# Fitting a helical minibinder to Entamoeba Mediator subunit 21

A lone phenylalanine stands out among the leucines and isoleucines on the helical surface of this target, Mediator of RNA polymerase II transcription subunit 21 from Entamoeba.

Target sequence: MERQVDIIDQIFANIDYLNDAMCLPLIELTNRLGTASQKEPQLTDDDYKKYAKDIIGISKGLDGLIDILPPSEIDTEKNNDKIKELTERNTIIDAKLKEILKESDECLSHLYSLDNAVKQEVIYSKK

Starting minibinder: PPLSLPEQVAEVKRRMFAIAGPELDRAFERVEEVLEENSDPDSEEVRRFRAQLEAQREFAAAFS

Backbone model:
């Protein structure tokens, strides 16, 4: 009974870690955008393989926890509270990431517009 | 040709989930089984969480 509750808590904690691990490459790419003009902005083969390996490791940890989970009574109220926390955190992270991506795309669009204006000015000056 | 930030994000997701996607999808399936057996399916919070897991499974499957 207490052992099953501890295992359920660990399962939910690993779902939270998994959500963070899925977002980490996007956060890293966004951070590199802040310095993109001075460095390569793209992740290397080693970077995304490491992120994938971390995700796989957490997933296998979940399998191990579920494999030892006995079929028995659990604290449904506690589980629902934890699920609420995970849902709120995931929603907040997703919304913030979408906002950052939108701002970054607008910046690139402005750079393209500026580049086109420079090209048009060069053409205009050649009367 | 350089990729836009949304295109770079899509490429990172494609490469990462090509490696991790099958294992991740199986783990989400097992987590959903735990939720079905161990939570109140009528709870609004449970329903929202299941919808998020399903969306993450569809996202991973689209790139696997």
């Amino acid at each position: 009974m207490e052992r099953q509750v501890d295992i359920i808590d660990q399962i939910f904690a690993n779902i939270d870690y998994l959500n963070d691990a899925m977002c980490l490459p996007l956060i890293e790419l966004t951070n590199r955008l802040g310095t993109a003009s001075q460095k390569e902005p793209q992740l290397t083969d080693d970077d995304y393989k490491k992120y994938a390996k971390d995700i796989i490791g957490i997933s296998k940890g979940l399998d191990g926890l579920i494999d030892i989970l006995p079929p028995s009574e659990i604290d449904t109220e506690k589980n629902n509270d934890k699920i609420k926390e995970l849902t709120e955190r995931n929603t907040i992270i997703d919304a913030k990431l979408k906002e950052i991506l939108k701002e970054s795309d607008e910046c690139l669009s402005h750079l393209y517009s500026l580049d086109n204006a420079v090209k048009q000015e060069v053409i205009y000056s050649k009367k | 040709p350089p990729l836009s930030l949304p295109e770079q994000v899509a490429e990172v997701k494609r490469r990462m989930f090509a490696i991790a996607g099958p294992e991740l999808d199986r783990a989400f399936e097992r987590v959903e089984e735990v939720l079905e057996e161990n939570s109140d399916p009528d709870s609004e919070e449970v329903r929202r969480f299941r919808a998020q897991l399903e969306a993450q499974r569809e996202f991973a499957a689209a790139f696997s």

The 64-residue binder laid its first helix along the target, from target L29 at one end to that phenylalanine, F12, at the other, while its second helix added contacts alongside. Each variant was made from the best design so far and compared with it. All structures and changes in binding were computed, not measured.

## Along the first helix

When L35Y was introduced, the predicted complex was weaker. Binder L35 had rested against target F12, and the variant could not be placed reliably. Tyrosine may have been too bulky or too polar for that spot, so leucine stayed.

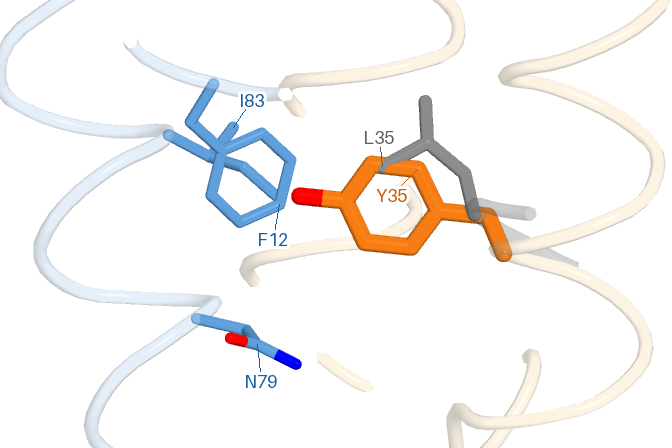
L35Y overlaid on the earlier pose near target F12, N79 and I83, with the old side chain gray, the new one orange and target residues blue. Throughout, dashed lines are the polar contacts of just the one model drawn; the discussion ignores those that don't recur across predictions.

The V9T variant was predicted to leave the binder less able to bind. Binder V9 had touched target L26 and L29, and no dependable arrangement emerged with threonine. The two side chains are nearly the same shape, which suggests that the cost lay in putting a hydroxyl among leucines.

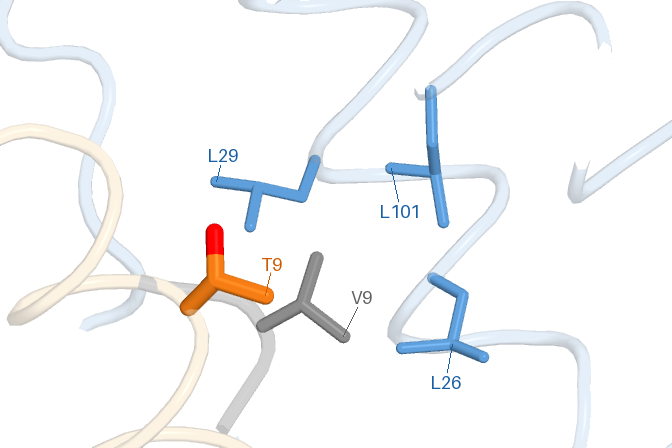
V9T overlaid on the earlier pose near target L26, L29 and L101.

In the R30K/L35K variant, modelled recognition was poorer than in the starting design. Binder R30 had formed salt bridges with target D63 and D67 and leaned on I66, while binder L35 covered target F12. Lysine keeps the charge at position 30 but brings one to a nonpolar contact at 35. The complex was uncertain, and either mutation could have been responsible.

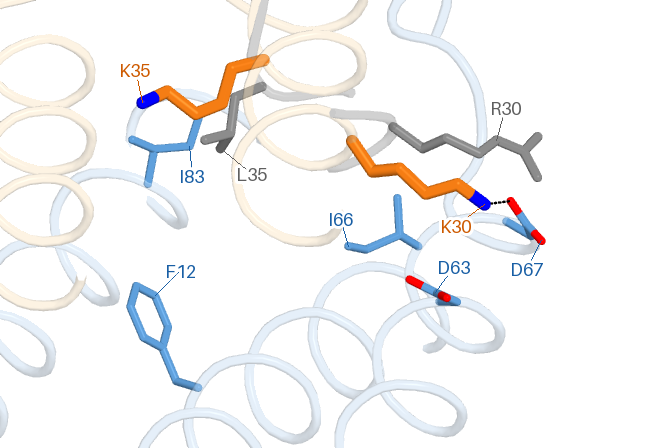
R30K/L35K with target F12, D63, I66 and D67.

Given V31M, binding was expected to diminish. Binder V31 had nestled against target I15 and L62. The longer methionine may not have fitted there, although no trustworthy structure was available to confirm this.

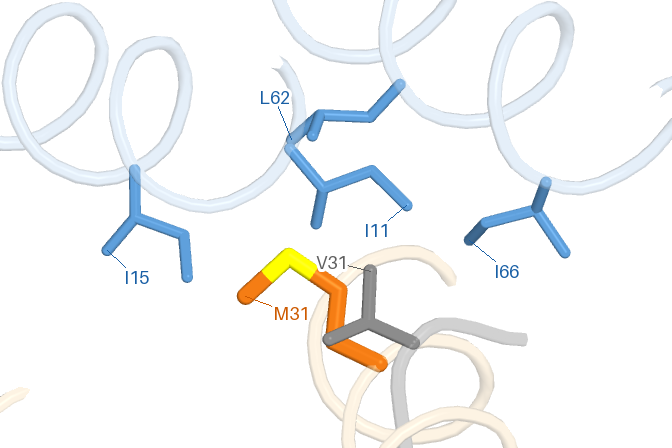
V31M with target I11, I15, L62 and I66.

With M16E/I19W, the computed complex was weaker and its geometry unresolved. Binder M16 had lain among target P25, Y51, A52 and I55, and binder I19 against target Y48, K49 and A52. Burying a carboxylate is usually costly and tryptophan needs room, but the two effects were not separated.

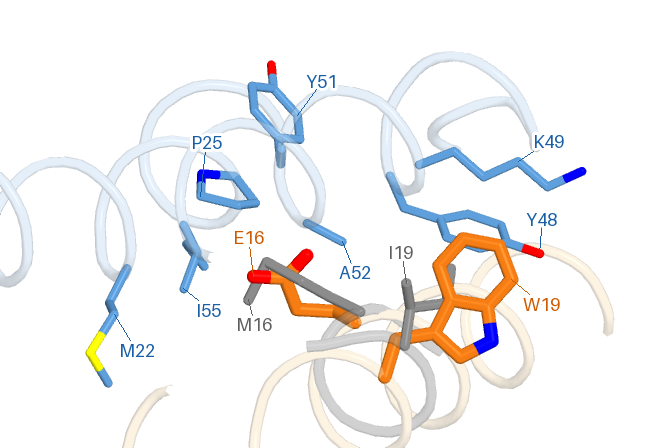
M16E/I19W overlaid on the earlier pose near target P25, Y48, Y51, A52 and I55.

The A27Y variant was predicted to bind better and became the best design so far. Alanine had reached only target S59. Tyrosine also met target I15, L18 and L62, and formed hydrogen bonds to the N14 side chain and the backbone of N14 and I15. It probably helped by filling nonpolar space while finding partners for its hydroxyl. The binder shifted as well: its E23 gained a hydrogen bond to target S59, and its V34 left target L69.

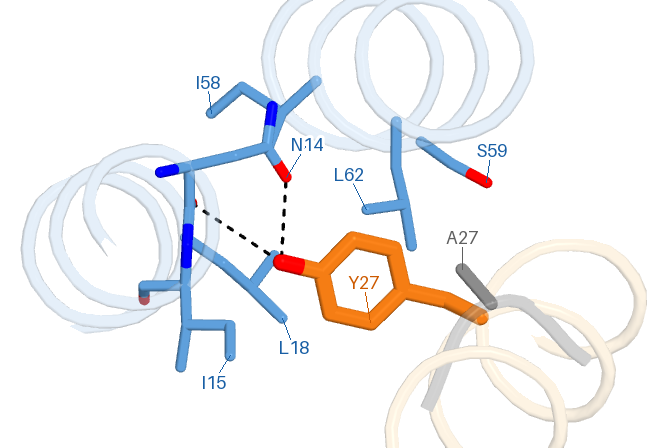
A27Y with target N14, I15, L18, S59 and L62.

## The ends of the first helix

In the L3P/N38R variant, predicted recognition was far poorer than in the best design so far. Binder L3, in the opening loop, had only grazed target Y112, whereas binder N38 had contacted target I8 and made a backbone hydrogen bond to N79. That makes position 38 the likelier cause, though the mutations came together and gave no credible complex.

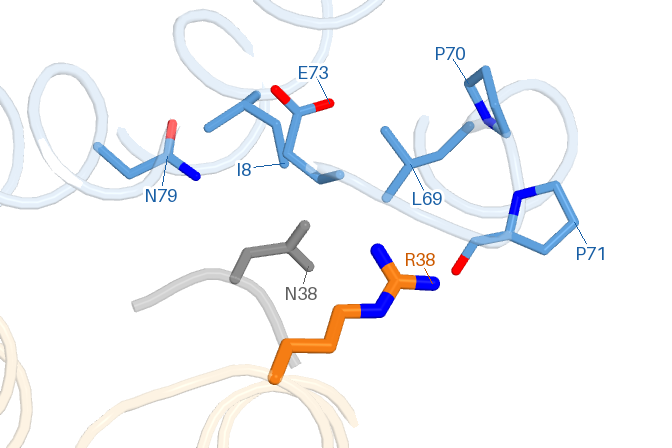
N38R overlaid on the earlier pose near target I8, L69, E73 and N79.

Given N38E alone, binding was expected to fall sharply, and the binder again found no settled position. Position 38 was therefore sensitive in its own right. A long, charged side chain may be a poor substitute for neutral asparagine beside target I8 and N79.

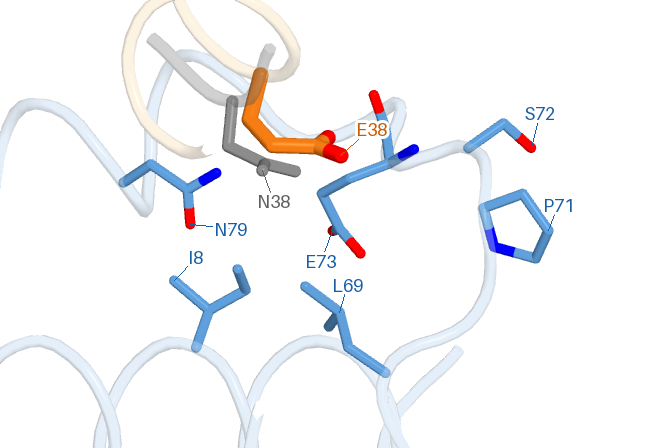
N38E overlaid on the earlier pose near target I8, S72, E73 and N79.

## The middle of the interface

When L24F/V46A was introduced, the modelled complex was much weaker and poorly defined. Binder L24 had sat against target L18 and I55, while V46, on the binder's second helix, merely brushed target N80 and I83. A phenyl ring may have crowded the interface, but a cost from trimming V46 could not be excluded.

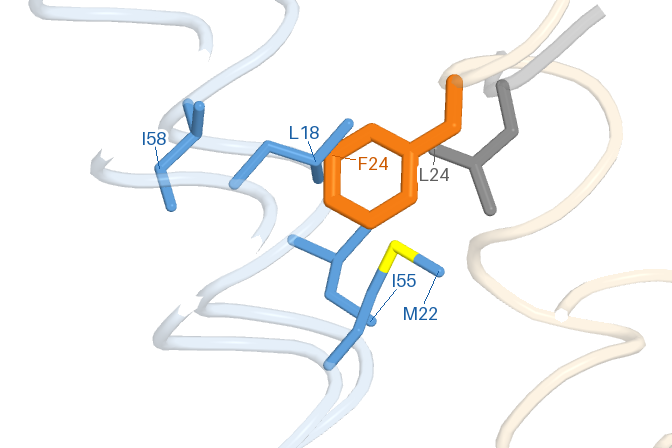
L24F overlaid on the earlier pose near target L18, M22, I55 and I58.

The Y27L variant was predicted to be far less able to bind, with no reliable placement. Leucine is hydrophobic but cannot reproduce tyrosine's hydrogen bonds to target N14 and I15. Because even alanine had allowed a defined complex, leucine's branched shape may also have fitted badly near target L18 and L62.

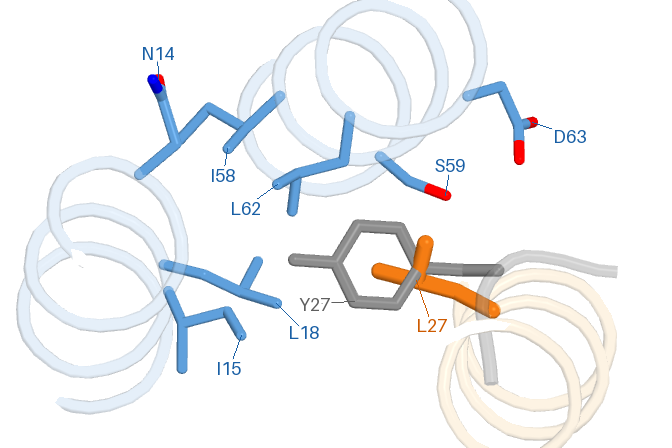
Y27L with target N14, I15, L18, S59 and L62.

In the E23P/R26Q variant, computed recognition was far poorer and the binding mode unclear. Binder E23 had touched target I56 and hydrogen-bonded to S59, while binder R26 had no consistent partner at this stage. Proline lacks the backbone NH that a helix needs, so distortion of the first helix was a plausible but unproven cause.

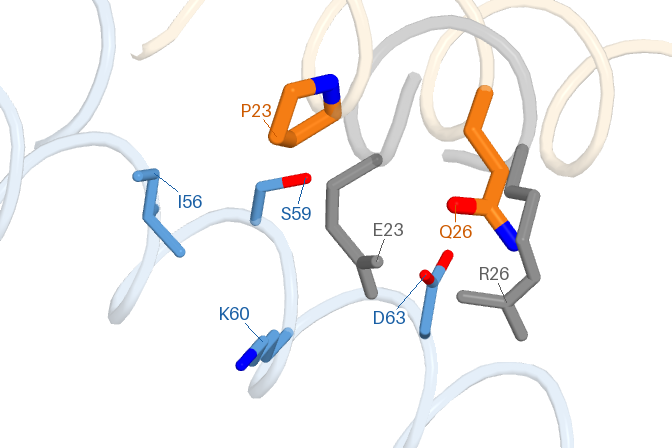
E23P/R26Q with target I56, S59, K60 and D63.

Given F59S, much weaker binding was expected. F59, on the binder's second helix, had lain against target M22, and no convincing complex formed without it. Small, polar serine would probably leave that methionine less covered and might also loosen the binder's own packing.

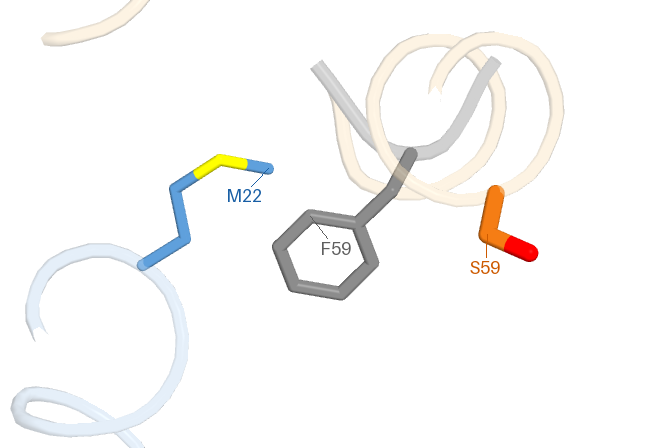
F59S overlaid on the earlier pose beside target M22.

## The connecting loop and the outer contacts

When K13M/S39F was introduced, the predicted complex was tighter, and both mutations were carried forward with A27Y. Binder K13 had by then no lasting contact, whereas methionine reached target P25 and L26. In the binder's loop, S39 had only skimmed the target, but phenylalanine met target I8, F12, N79 and I83. Both mutations added nonpolar contact, so either may have helped. The binder also shifted, bringing its L5 onto target P41 and breaking the salt bridge from its R15 to target D45.

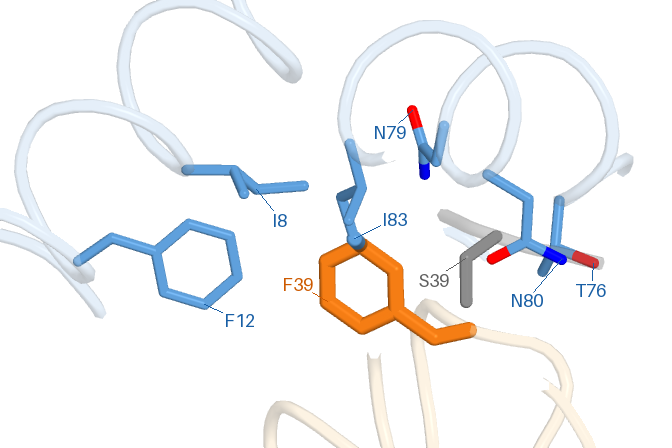
S39F with target I8, F12, N79 and I83.

The P6R/R48M variant was predicted to bind about as well as the best design so far and was not kept. Binder position 6 exchanged target L111 for L108, and methionine at 48 firmed up a faint contact with target T87. Binder F63 meanwhile lost target L108, so gains and losses at the periphery may have cancelled.

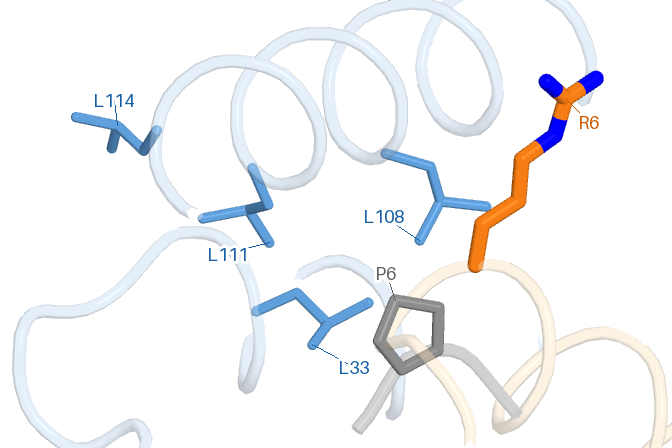
P6R with target L33, L108, L111 and L114.

In the N38H/Q56V variant, modelled recognition was essentially equal, and the pair was set aside. Histidine preserved the hydrogen bonds that binder N38 now made to target Q4 and N79, and added contact with L69. Being polar and mostly neutral, it may mimic asparagine better than arginine or glutamate can. On the binder's second helix, valine at 56 kept target M22 but gave up N19.

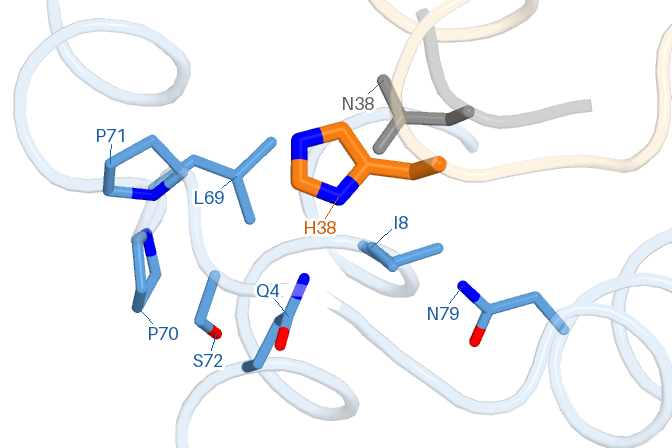
N38H with target Q4, I8, L69 and N79.

## The inner faces of both helices

Given Y27K/E37F, binding was expected to diminish. Lysine stayed against target S59 and L62 and formed a salt bridge with D63, but lost tyrosine's hydrogen bonds and its contacts with target I15 and L18. Binder F28 also left target L18. Binder position 37 went from grazing target S72 to making a backbone hydrogen bond with it. The new polar contacts apparently did not repay the losses, although neither mutation was tested alone.

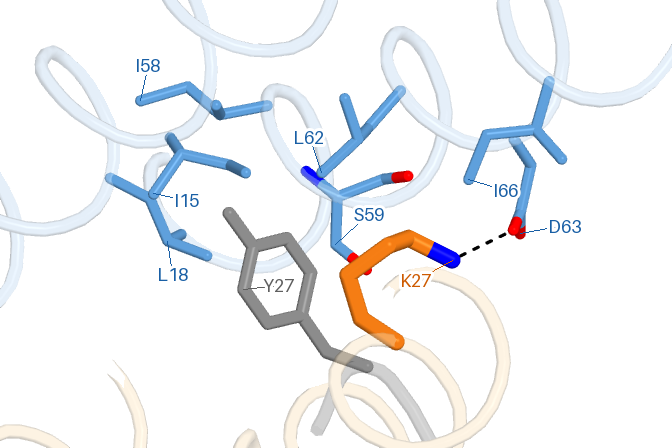
Y27K with target I15, L18, S59, L62 and D63.

With M16Q/L24V, the computed complex was about as tight as before, and the variant was not adopted. Glutamine kept target P25 and Y51, lost Y48, A52 and I55, and hydrogen-bonded to the backbone of M22. Valine largely withdrew from leucine's contacts with target L18 and I55. The new hydrogen bond, with added packing of binder V12 against target P25 and Y51, may have compensated.

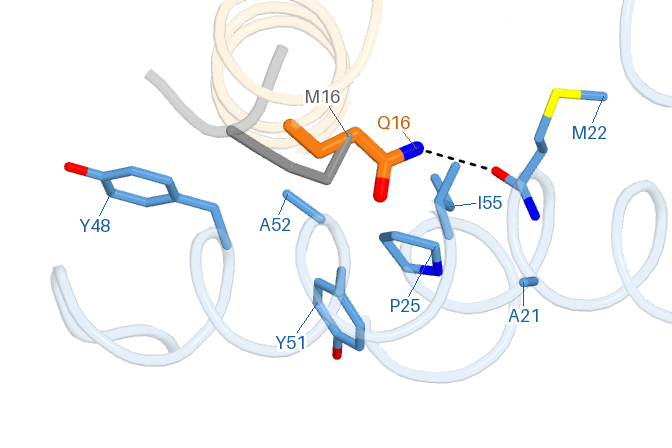
M16Q with target M22, P25, Y48, Y51, A52 and I55.

The F39M/F49R variant was predicted to bind better, and both mutations were kept. Methionine in the binder's loop retained target F12 but released I8, N79 and I83. Arginine on the second helix lay against target F12, as binder F49 had by then, and added a salt bridge to target D16. Binder E45 also settled onto F12. Arginine's nonpolar stem and charged tip seem well suited to a ring beside an acid, though its share of the gain was not isolated.

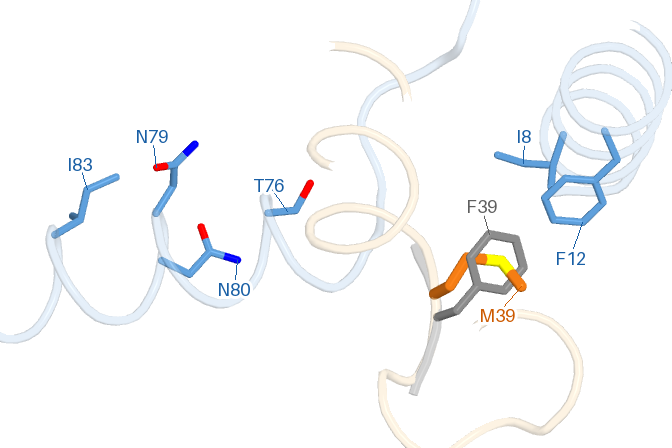
F39M with target I8, F12, N79 and I83.

## The interface as a whole

The best design overall carried K13M/A27Y/S39M/F49R. It was predicted to bind far better than the starting design, with a confidently modelled interface.

Final sequence: PPLSLPEQVAEVMRRMFAIAGPELDRYFERVEEVLEENMDPDSEEVRRRRAQLEAQREFAAAFS

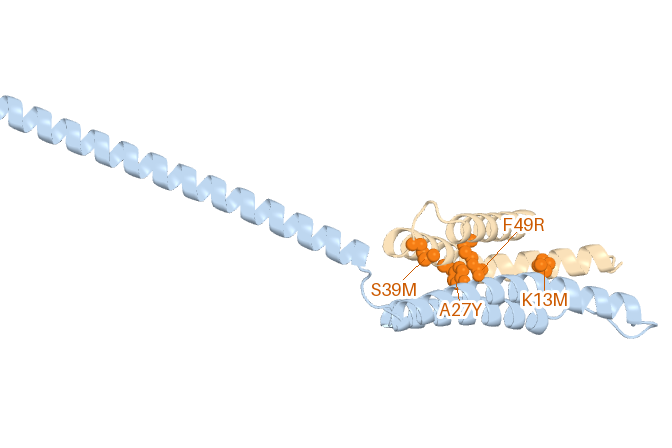
The final complex, with the target pale blue, the binder pale orange and the side chains changed by K13M/A27Y/S39M/F49R as orange spheres.

The predictions favor a nonpolar stripe along the binder's first helix, anchored by tyrosine at 27, whose ring and hydroxyl can serve the target's hydrophobic side chains and its N14 and I15 backbone at once. Around it, they favor valine at binder positions 9 and 31, leucine at 35, and phenylalanine at 59 against target M22. On the evidence of paired mutations, they also favor methionine at 13 near target P25, a hydrophobic residue at 39 against target F12, and arginine at 49 reaching target D16.

Binder position 38 appears to need a neutral hydrogen-bonding side chain, while 16 and 24 tolerated glutamine and valine together. The predictions argue against polar replacements at 9, 35 and 59, extra length at 31, charge at 38 and giving up the tyrosine at 27. Less certainly, they discourage an acid at 16, large rings at 19 or 24, and proline in the middle of the first helix.